A lysine at the far end of a helix, offering both a positive charge and a long hydrocarbon stem, marks one edge of this site on a bacterial acetyltransferase. Much of the rest is helical surface rich in alanine and bordered by acidic residues. The binder is a nanobody, numbered sequentially along its chain rather than by an antibody scheme. All structures and binding outcomes here come from computation, and none has been measured.

The target sequence is: MKREPNEIEPHEIAEAVRQACIAAALAAYEDAGMNGLCHEGRWECSVDAMRALNVGAIVEQIENKRTSN

The starting nanobody is: EVQLVESGGGLVQPGGSLRLSCAASGRIFSILNAGWYRQAPGKGRELVAGISSSGGDTGYADSVKGRFTISRDNAKNTLYLQMNSLRPEDTAVYYCAFDVFIVRLGEVSIIDYWGQGTLVTVSS

In silico complex, binder last:
């Protein structure tokens, strides 16, 4: 039996994770700047934020939004 | 804080056109999906049109396909709805909604933000 047409597609999950990485990096960059770090330090904080991103949590949030609706 | 402001609603004759805009402001780093919803008097809120983060994936309610076009300008964090060939049954309050990524204490989450609504009345 076919799955529901509103089922989450792999592209939707991939895009959500990509956008989450961008958000994490930009927020960390901005926060580091407010703490007085130079551009190189801000960049390092941004990369660290992307490395620390909890991908499983993002996927869970996307899945919960779809199943709750 | 993120705020959404709709504009472009009004009174129009059947067969006419309107263009709705929804501008997002505040500390916005990324947005996943955006959409237009509407609620007619005494009815539930229904999805009219949705658009993905890239703008490449769009979806429309059957009742508006071919007449309405959703688009977004990511540089301005602005969402648009072009409404053509309007009918009396399109009369409703139209709301925009954005899925915004929020970052707090190093954690990323997804929050739906909604506008206040803009009234569209289609009547002869």

Each trial mutates the parent sequence, meaning the best design so far. Mutated residues always belong to the binder, and the partners they touch belong to the target.

The first trial is Ser53Asp + Val108Leu. Ser53, in CDR2, hydrogen-bonds to Glu15 and rests against Gln19, while Val108, in CDR3, nestles among Ala20, Ala24, Leu53 and Ile58. The variant is predicted to bind less avidly than the parent sequence. Asp53 hydrogen-bonds to Gln19 but brings negative charge close to Glu15. Leu108 retains the backbone hydrogen bond to Gln61 yet packs only on Ala20. Repulsion, poorer fit or both could be responsible.

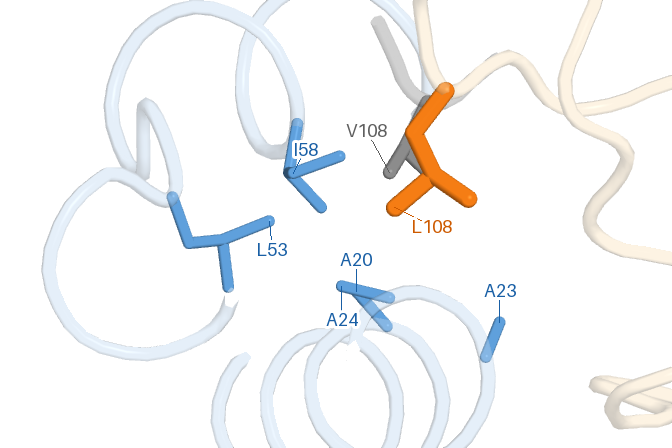
Val108Leu near target Ala20, Ala24, Leu53 and Ile58, with the old side chain gray, the new one orange and the target's residues blue. The close-ups each come from a single predicted structure, whose polar contacts are dashed; a bond that most other predictions lack is treated as absent in the text.

Asp112Trp replaces a CDR3 carboxylate that forms a salt bridge with Lys65. Introduce it and the prediction is a steep decline in binding. No reliable bound arrangement emerges, perhaps because the large indole is hard to accommodate here.

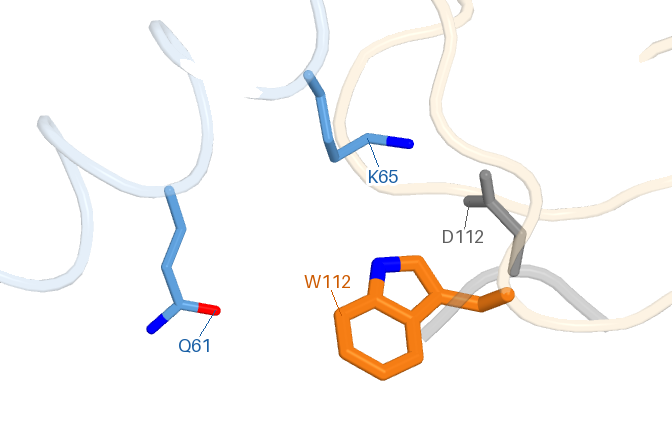
Asp112Trp laid onto the parent's pose, beside target Gln61 and Lys65.

Ser109Tyr alters a CDR3 residue that only grazes Gln61. Given this mutation, the variant is expected to surpass the parent sequence, and it becomes the new parent. Tyrosine also makes little contact, but the neighboring binder residue Ile110 gains a backbone hydrogen bond to Lys65. The benefit may be indirect, arising from how the loop sits.

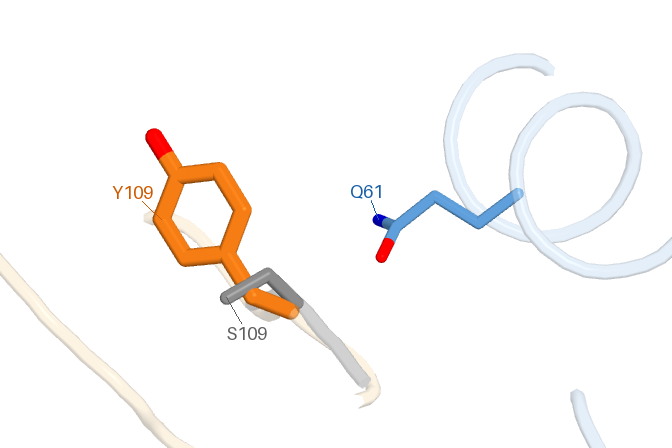
Ser109Tyr beside target Gln61.

Phe29Met exchanges a CDR1 ring that lies across Ala23, Leu26, Ala27 and Glu30. With methionine, the binder is predicted to hold the target less avidly. Contact with Glu30 disappears, as does the bond from binder Ile110 to Lys65. A flexible chain probably covers this shallow surface less well than a broad, rigid ring.

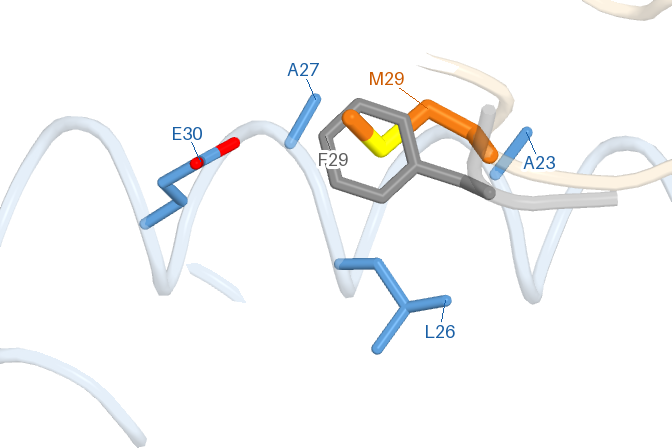
Phe29Met against target Ala23, Leu26, Ala27 and Glu30.

Phe101Met + Asp112Tyr changes the CDR3 ring covering Ala16, Gln19, Ala20 and Ala23, together with the aspartate paired with Lys65. The variant is predicted to bind far less avidly than the parent sequence. The nanobody repositions, bringing Met101 to Ala49 and Leu53, and Tyr112 to Asp31, Met34 and Asn35. Binder Arg27 loses its salt bridges to Glu30 and Asp31, and the new contacts apparently cannot compensate.

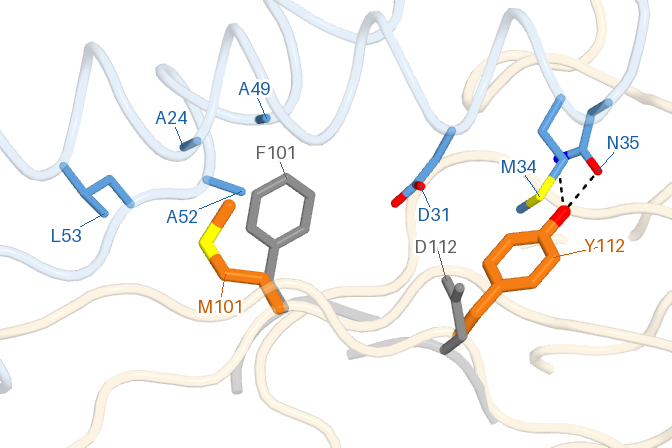
Phe101Met + Asp112Tyr, with the parent laid onto the variant's pose, near target Asp31, Met34, Asn35, Ala49 and Leu53.

Leu32Ile + Asn33Ser acts on CDR1, where Leu32 leans on Ala16 and Asn33 has no persistent partner. Introduce the pair and computed binding drops sharply. The model cannot place the variant with confidence. Branching closer to the backbone at 32, or a shorter side chain at 33, might disturb the loop, but the two are not tested separately.

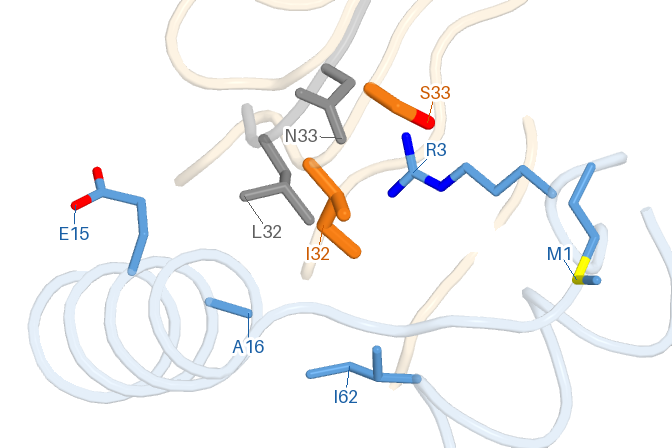
Leu32Ile + Asn33Ser, with target residues including Glu15, Ala16 and Ile62.

Asp112Asn removes the charge from the aspartate paired with Lys65 while preserving its size. The variant is expected roughly to equal the parent sequence, which is retained. Asn112 merely brushes Lys65, and binder Ile110 loses its hydrogen bond to that lysine. The salt bridge thus seems dispensable, suggesting that the earlier trouble with tryptophan came from bulk more than lost charge.

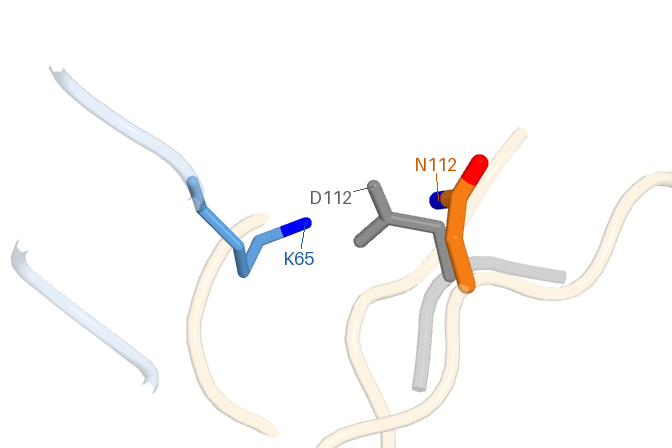
Asp112Asn beside target Lys65.

Asp99Tyr enlarges a CDR3 residue that forms a salt bridge with Lys65 in the starting design but scarcely reaches it in the current parent. With this mutation, the binder is expected to bind much less avidly. Tyr99 only skims Asn69. Elsewhere in the binder, Ile110 gains packing on Gln61 but loses its bond to Lys65, and Phe29 leaves Glu30. The aspartate may contribute charge attraction or loop support beyond its slight direct contact.

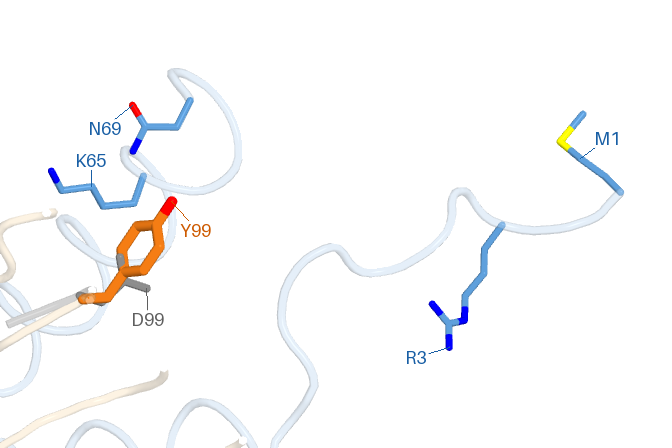
Asp99Tyr, with target residues including Lys65 and Asn69.

Tyr109Lys replaces the tyrosine at the fringe of Gln61. The variant is predicted to bind less avidly than the parent sequence. Lysine touches Gln61 just as lightly, and the bond from binder Ile110 to Lys65 is lost. That bond also vanished with Asp112Asn at no evident cost, so the contacts explain this result only partly.

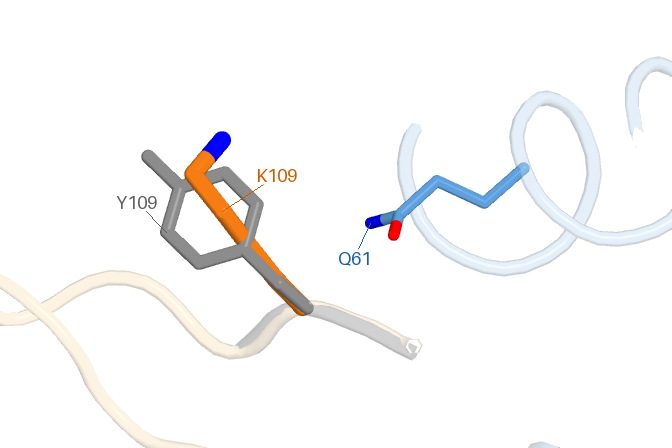
Tyr109Lys beside target Gln61.

Ser53Tyr + Phe101Val enlarges the serine hydrogen-bonded to Glu15 and shrinks the ring over Ala16, Gln19, Ala20 and Ala23. Introduce both and what you get is a predicted improvement in binding, so both pass into the parent sequence. Tyr53 packs against Glu15 and Gln19 and hydrogen-bonds to the latter, while Val101 hardly meets the helix. In the binder's CDR1, Leu32 reaches Gln19 and Asn33 hydrogen-bonds to Glu12, although Phe29 leaves Glu30. Tyrosine plausibly suits these long polar side chains, and valine may let the loops settle differently, but neither can be credited alone.

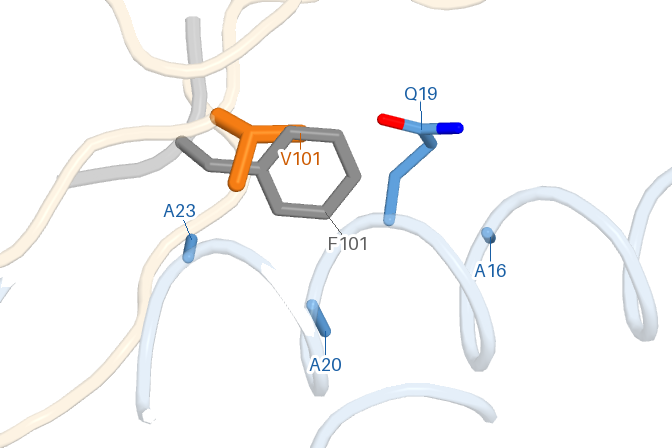
Phe101Val facing target Ala16, Gln19, Ala20 and Ala23.

Arg27Ser shortens the CDR1 residue that forms a salt bridge with Glu30. Given this mutation, the variant is expected to fall far short of the parent sequence. Serine finds no lasting partner and the nanobody moves: its Phe29 slips off Leu26 and Ala27, and its Tyr53 loses the hydrogen bond to Gln19. Despite some new packing by binder Leu32 and Val101, the result suggests that the arginine anchors this end of the interface.

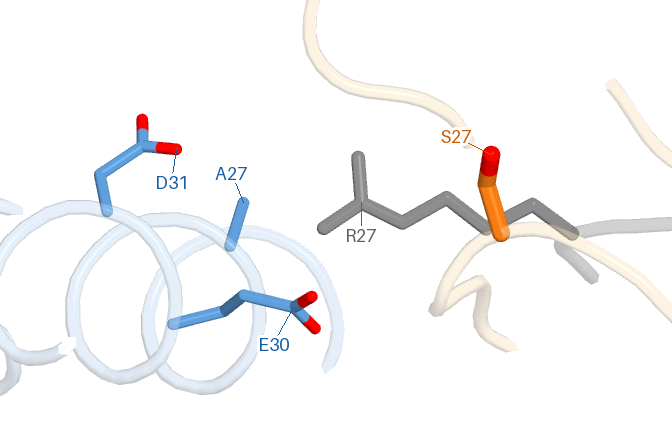
Arg27Ser near target Ala27, Glu30 and Asp31.

Arg27Tyr + Asp112Gln changes the same arginine, Glu30's partner, along with an aspartate that now only brushes Lys65. With these mutations, the binder is predicted to bind far less avidly. Both new side chains make marginal contact and the binder shifts, its Ile28 taking over Ala23 and Leu26 from Phe29. Loss of the positive charge is a plausible cause, as with serine, though Gln112 may contribute.

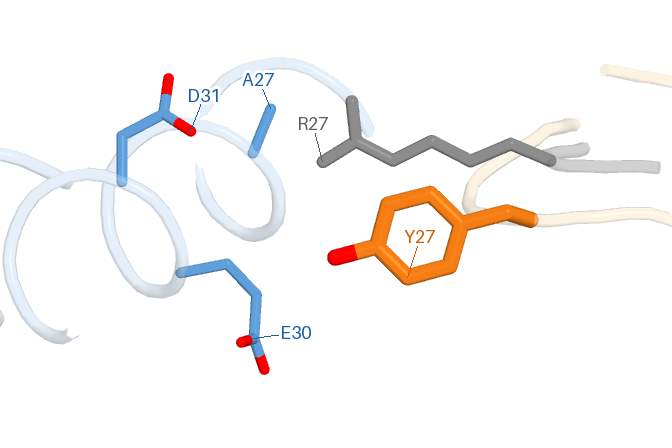
Arg27Tyr near target Ala27, Glu30 and Asp31.

Val108Asn + Asp112Trp replaces the valine enclosed by Ala20, Ala24, Leu53 and Ile58, and the aspartate at the edge of Lys65. The variant is expected to bind much less avidly than the parent sequence. No dependable complex is obtained. A polar amide should suit that hydrophobic hollow poorly, but Asp112Trp alone had the same effect in the starting design, so the asparagine's share is unknown.

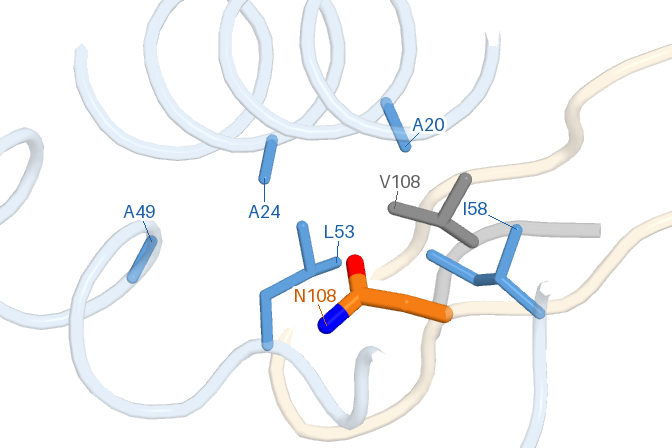
Val108Asn near target Ala20, Ala24, Leu53 and Ile58.

Phe29Ile + Tyr109Phe alters the ring lying on Ala23, Leu26 and Ala27, and removes the hydroxyl from the tyrosine near Gln61. Introduce them and the modelled outcome is a large decline in binding. Ile29 makes no consistent contact, leaving its patch to binder Ile28, and binder Asp99 stops packing on Lys65. Phe109 remains peripheral. The contacts point toward position 29, without excluding a role for the hydroxyl.

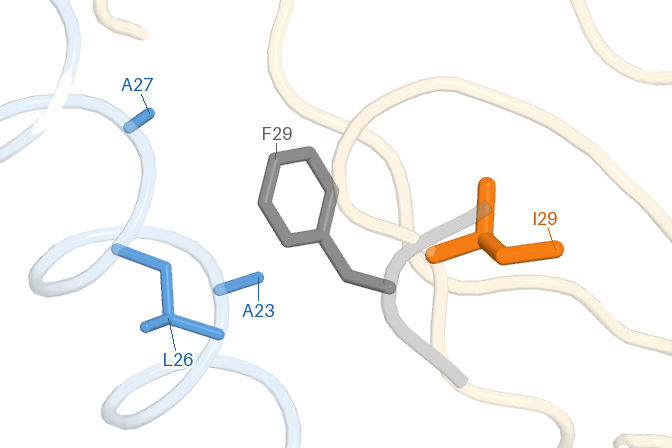
Phe29Ile near target Ala23, Leu26 and Ala27.

Asp99Ser trims a residue that, in this parent, both packs against Lys65 and forms a salt bridge with it. Given this mutation, the variant is expected to fall far below the parent sequence. Ser99 has no stable contact, and binder Val101 gains only some packing on Gln19. Since both a larger and a smaller neutral residue fare badly, the carboxylate itself probably matters.

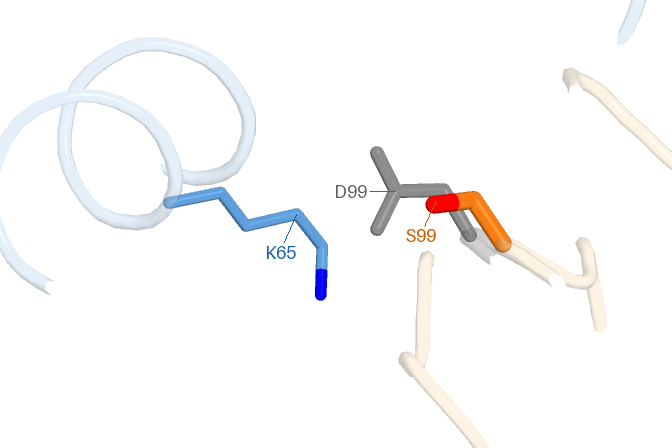
Asp99Ser near target Lys65.

Ile110Thr + Ile111Pro changes adjacent CDR3 residues. Ile110 packs on Ile62 and Lys65 and makes backbone hydrogen bonds to Gln61 and Lys65, whereas Ile111 just grazes Lys65. With both replaced, the binder's computed hold on the target is far weaker. Its placement becomes uncertain. Threonine offers less hydrophobic surface, and proline restricts the backbone and removes an amide hydrogen, so either could disrupt this stretch.

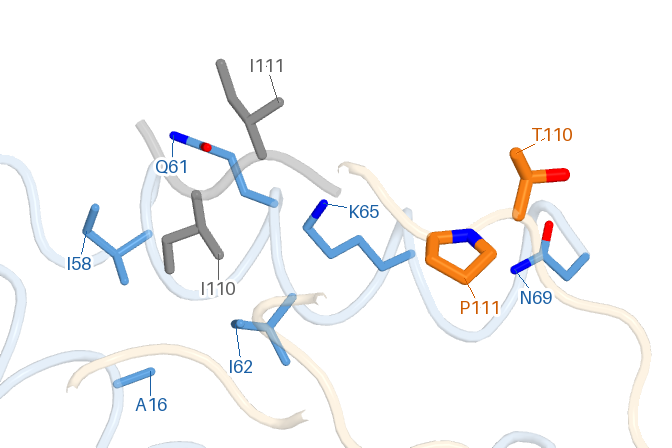
Ile110Thr + Ile111Pro laid onto the parent's pose, near target Gln61, Ile62 and Lys65.

Phe29Met is tried again in the current parent, where the ring covers Ala23, Leu26 and Ala27. The variant is predicted to bind far less avidly than the parent sequence. Methionine holds Ala23 and Leu26 but misses Ala27, again suggesting that hydrophobicity cannot substitute for the ring's shape.

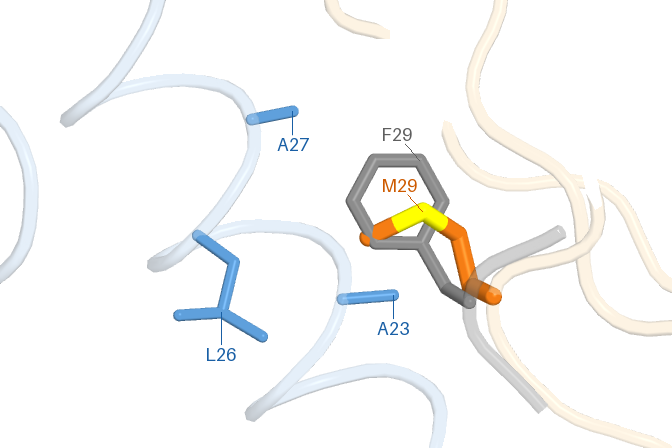
Phe29Met against target Ala23, Leu26 and Ala27.

The best design overall carries Ser53Tyr + Phe101Val + Ser109Tyr. It is predicted to bind far better than the starting nanobody, although its modelled interface is only moderately certain.

Its sequence is: EVQLVESGGGLVQPGGSLRLSCAASGRIFSILNAGWYRQAPGKGRELVAGISYSGGDTGYADSVKGRFTISRDNAKNTLYLQMNSLRPEDTAVYYCAFDVVIVRLGEVYIIDYWGQGTLVTVSS

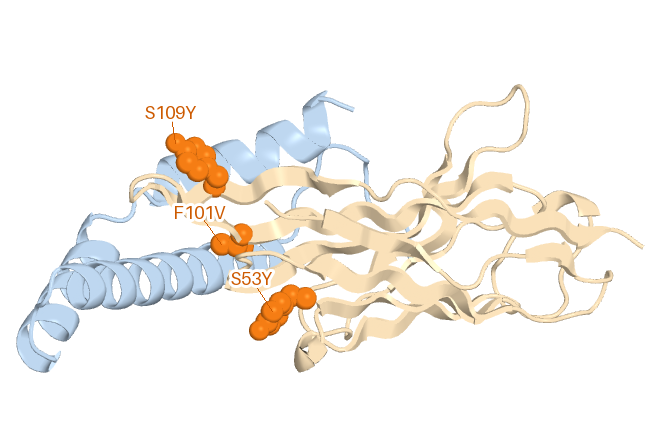
The final complex, with the target pale blue, the binder pale orange and the side chains that differ from the start as orange spheres.

For this target, the predictions favor a binder with a charged anchor at each end: Arg27 against the target's Glu30, and Asp99 against its Lys65. Between them they favor closely fitted nonpolar side chains, with Phe29 across the target's Ala23, Leu26 and Ala27, compact Val108 in the hollow by Leu53 and Ile58, and Ile110 on Ile62, its backbone free to hydrogen-bond. The evidence for 108 and 110 comes only from paired mutations. Tyrosine is preferred at binder position 109, apparently for indirect reasons, and Tyr53 over the target's Glu15 and Gln19 is favored in combination with Val101.

The predictions weigh against neutral replacements at binder positions 27 and 99, nonaromatic residues at 29, lysine at 109 and bulky rings at 112, where a small amide is tolerated. More tentatively, they discourage an acid at 53, a larger or polar residue at 108, proline at 111, and changing Leu32 and Asn33 together.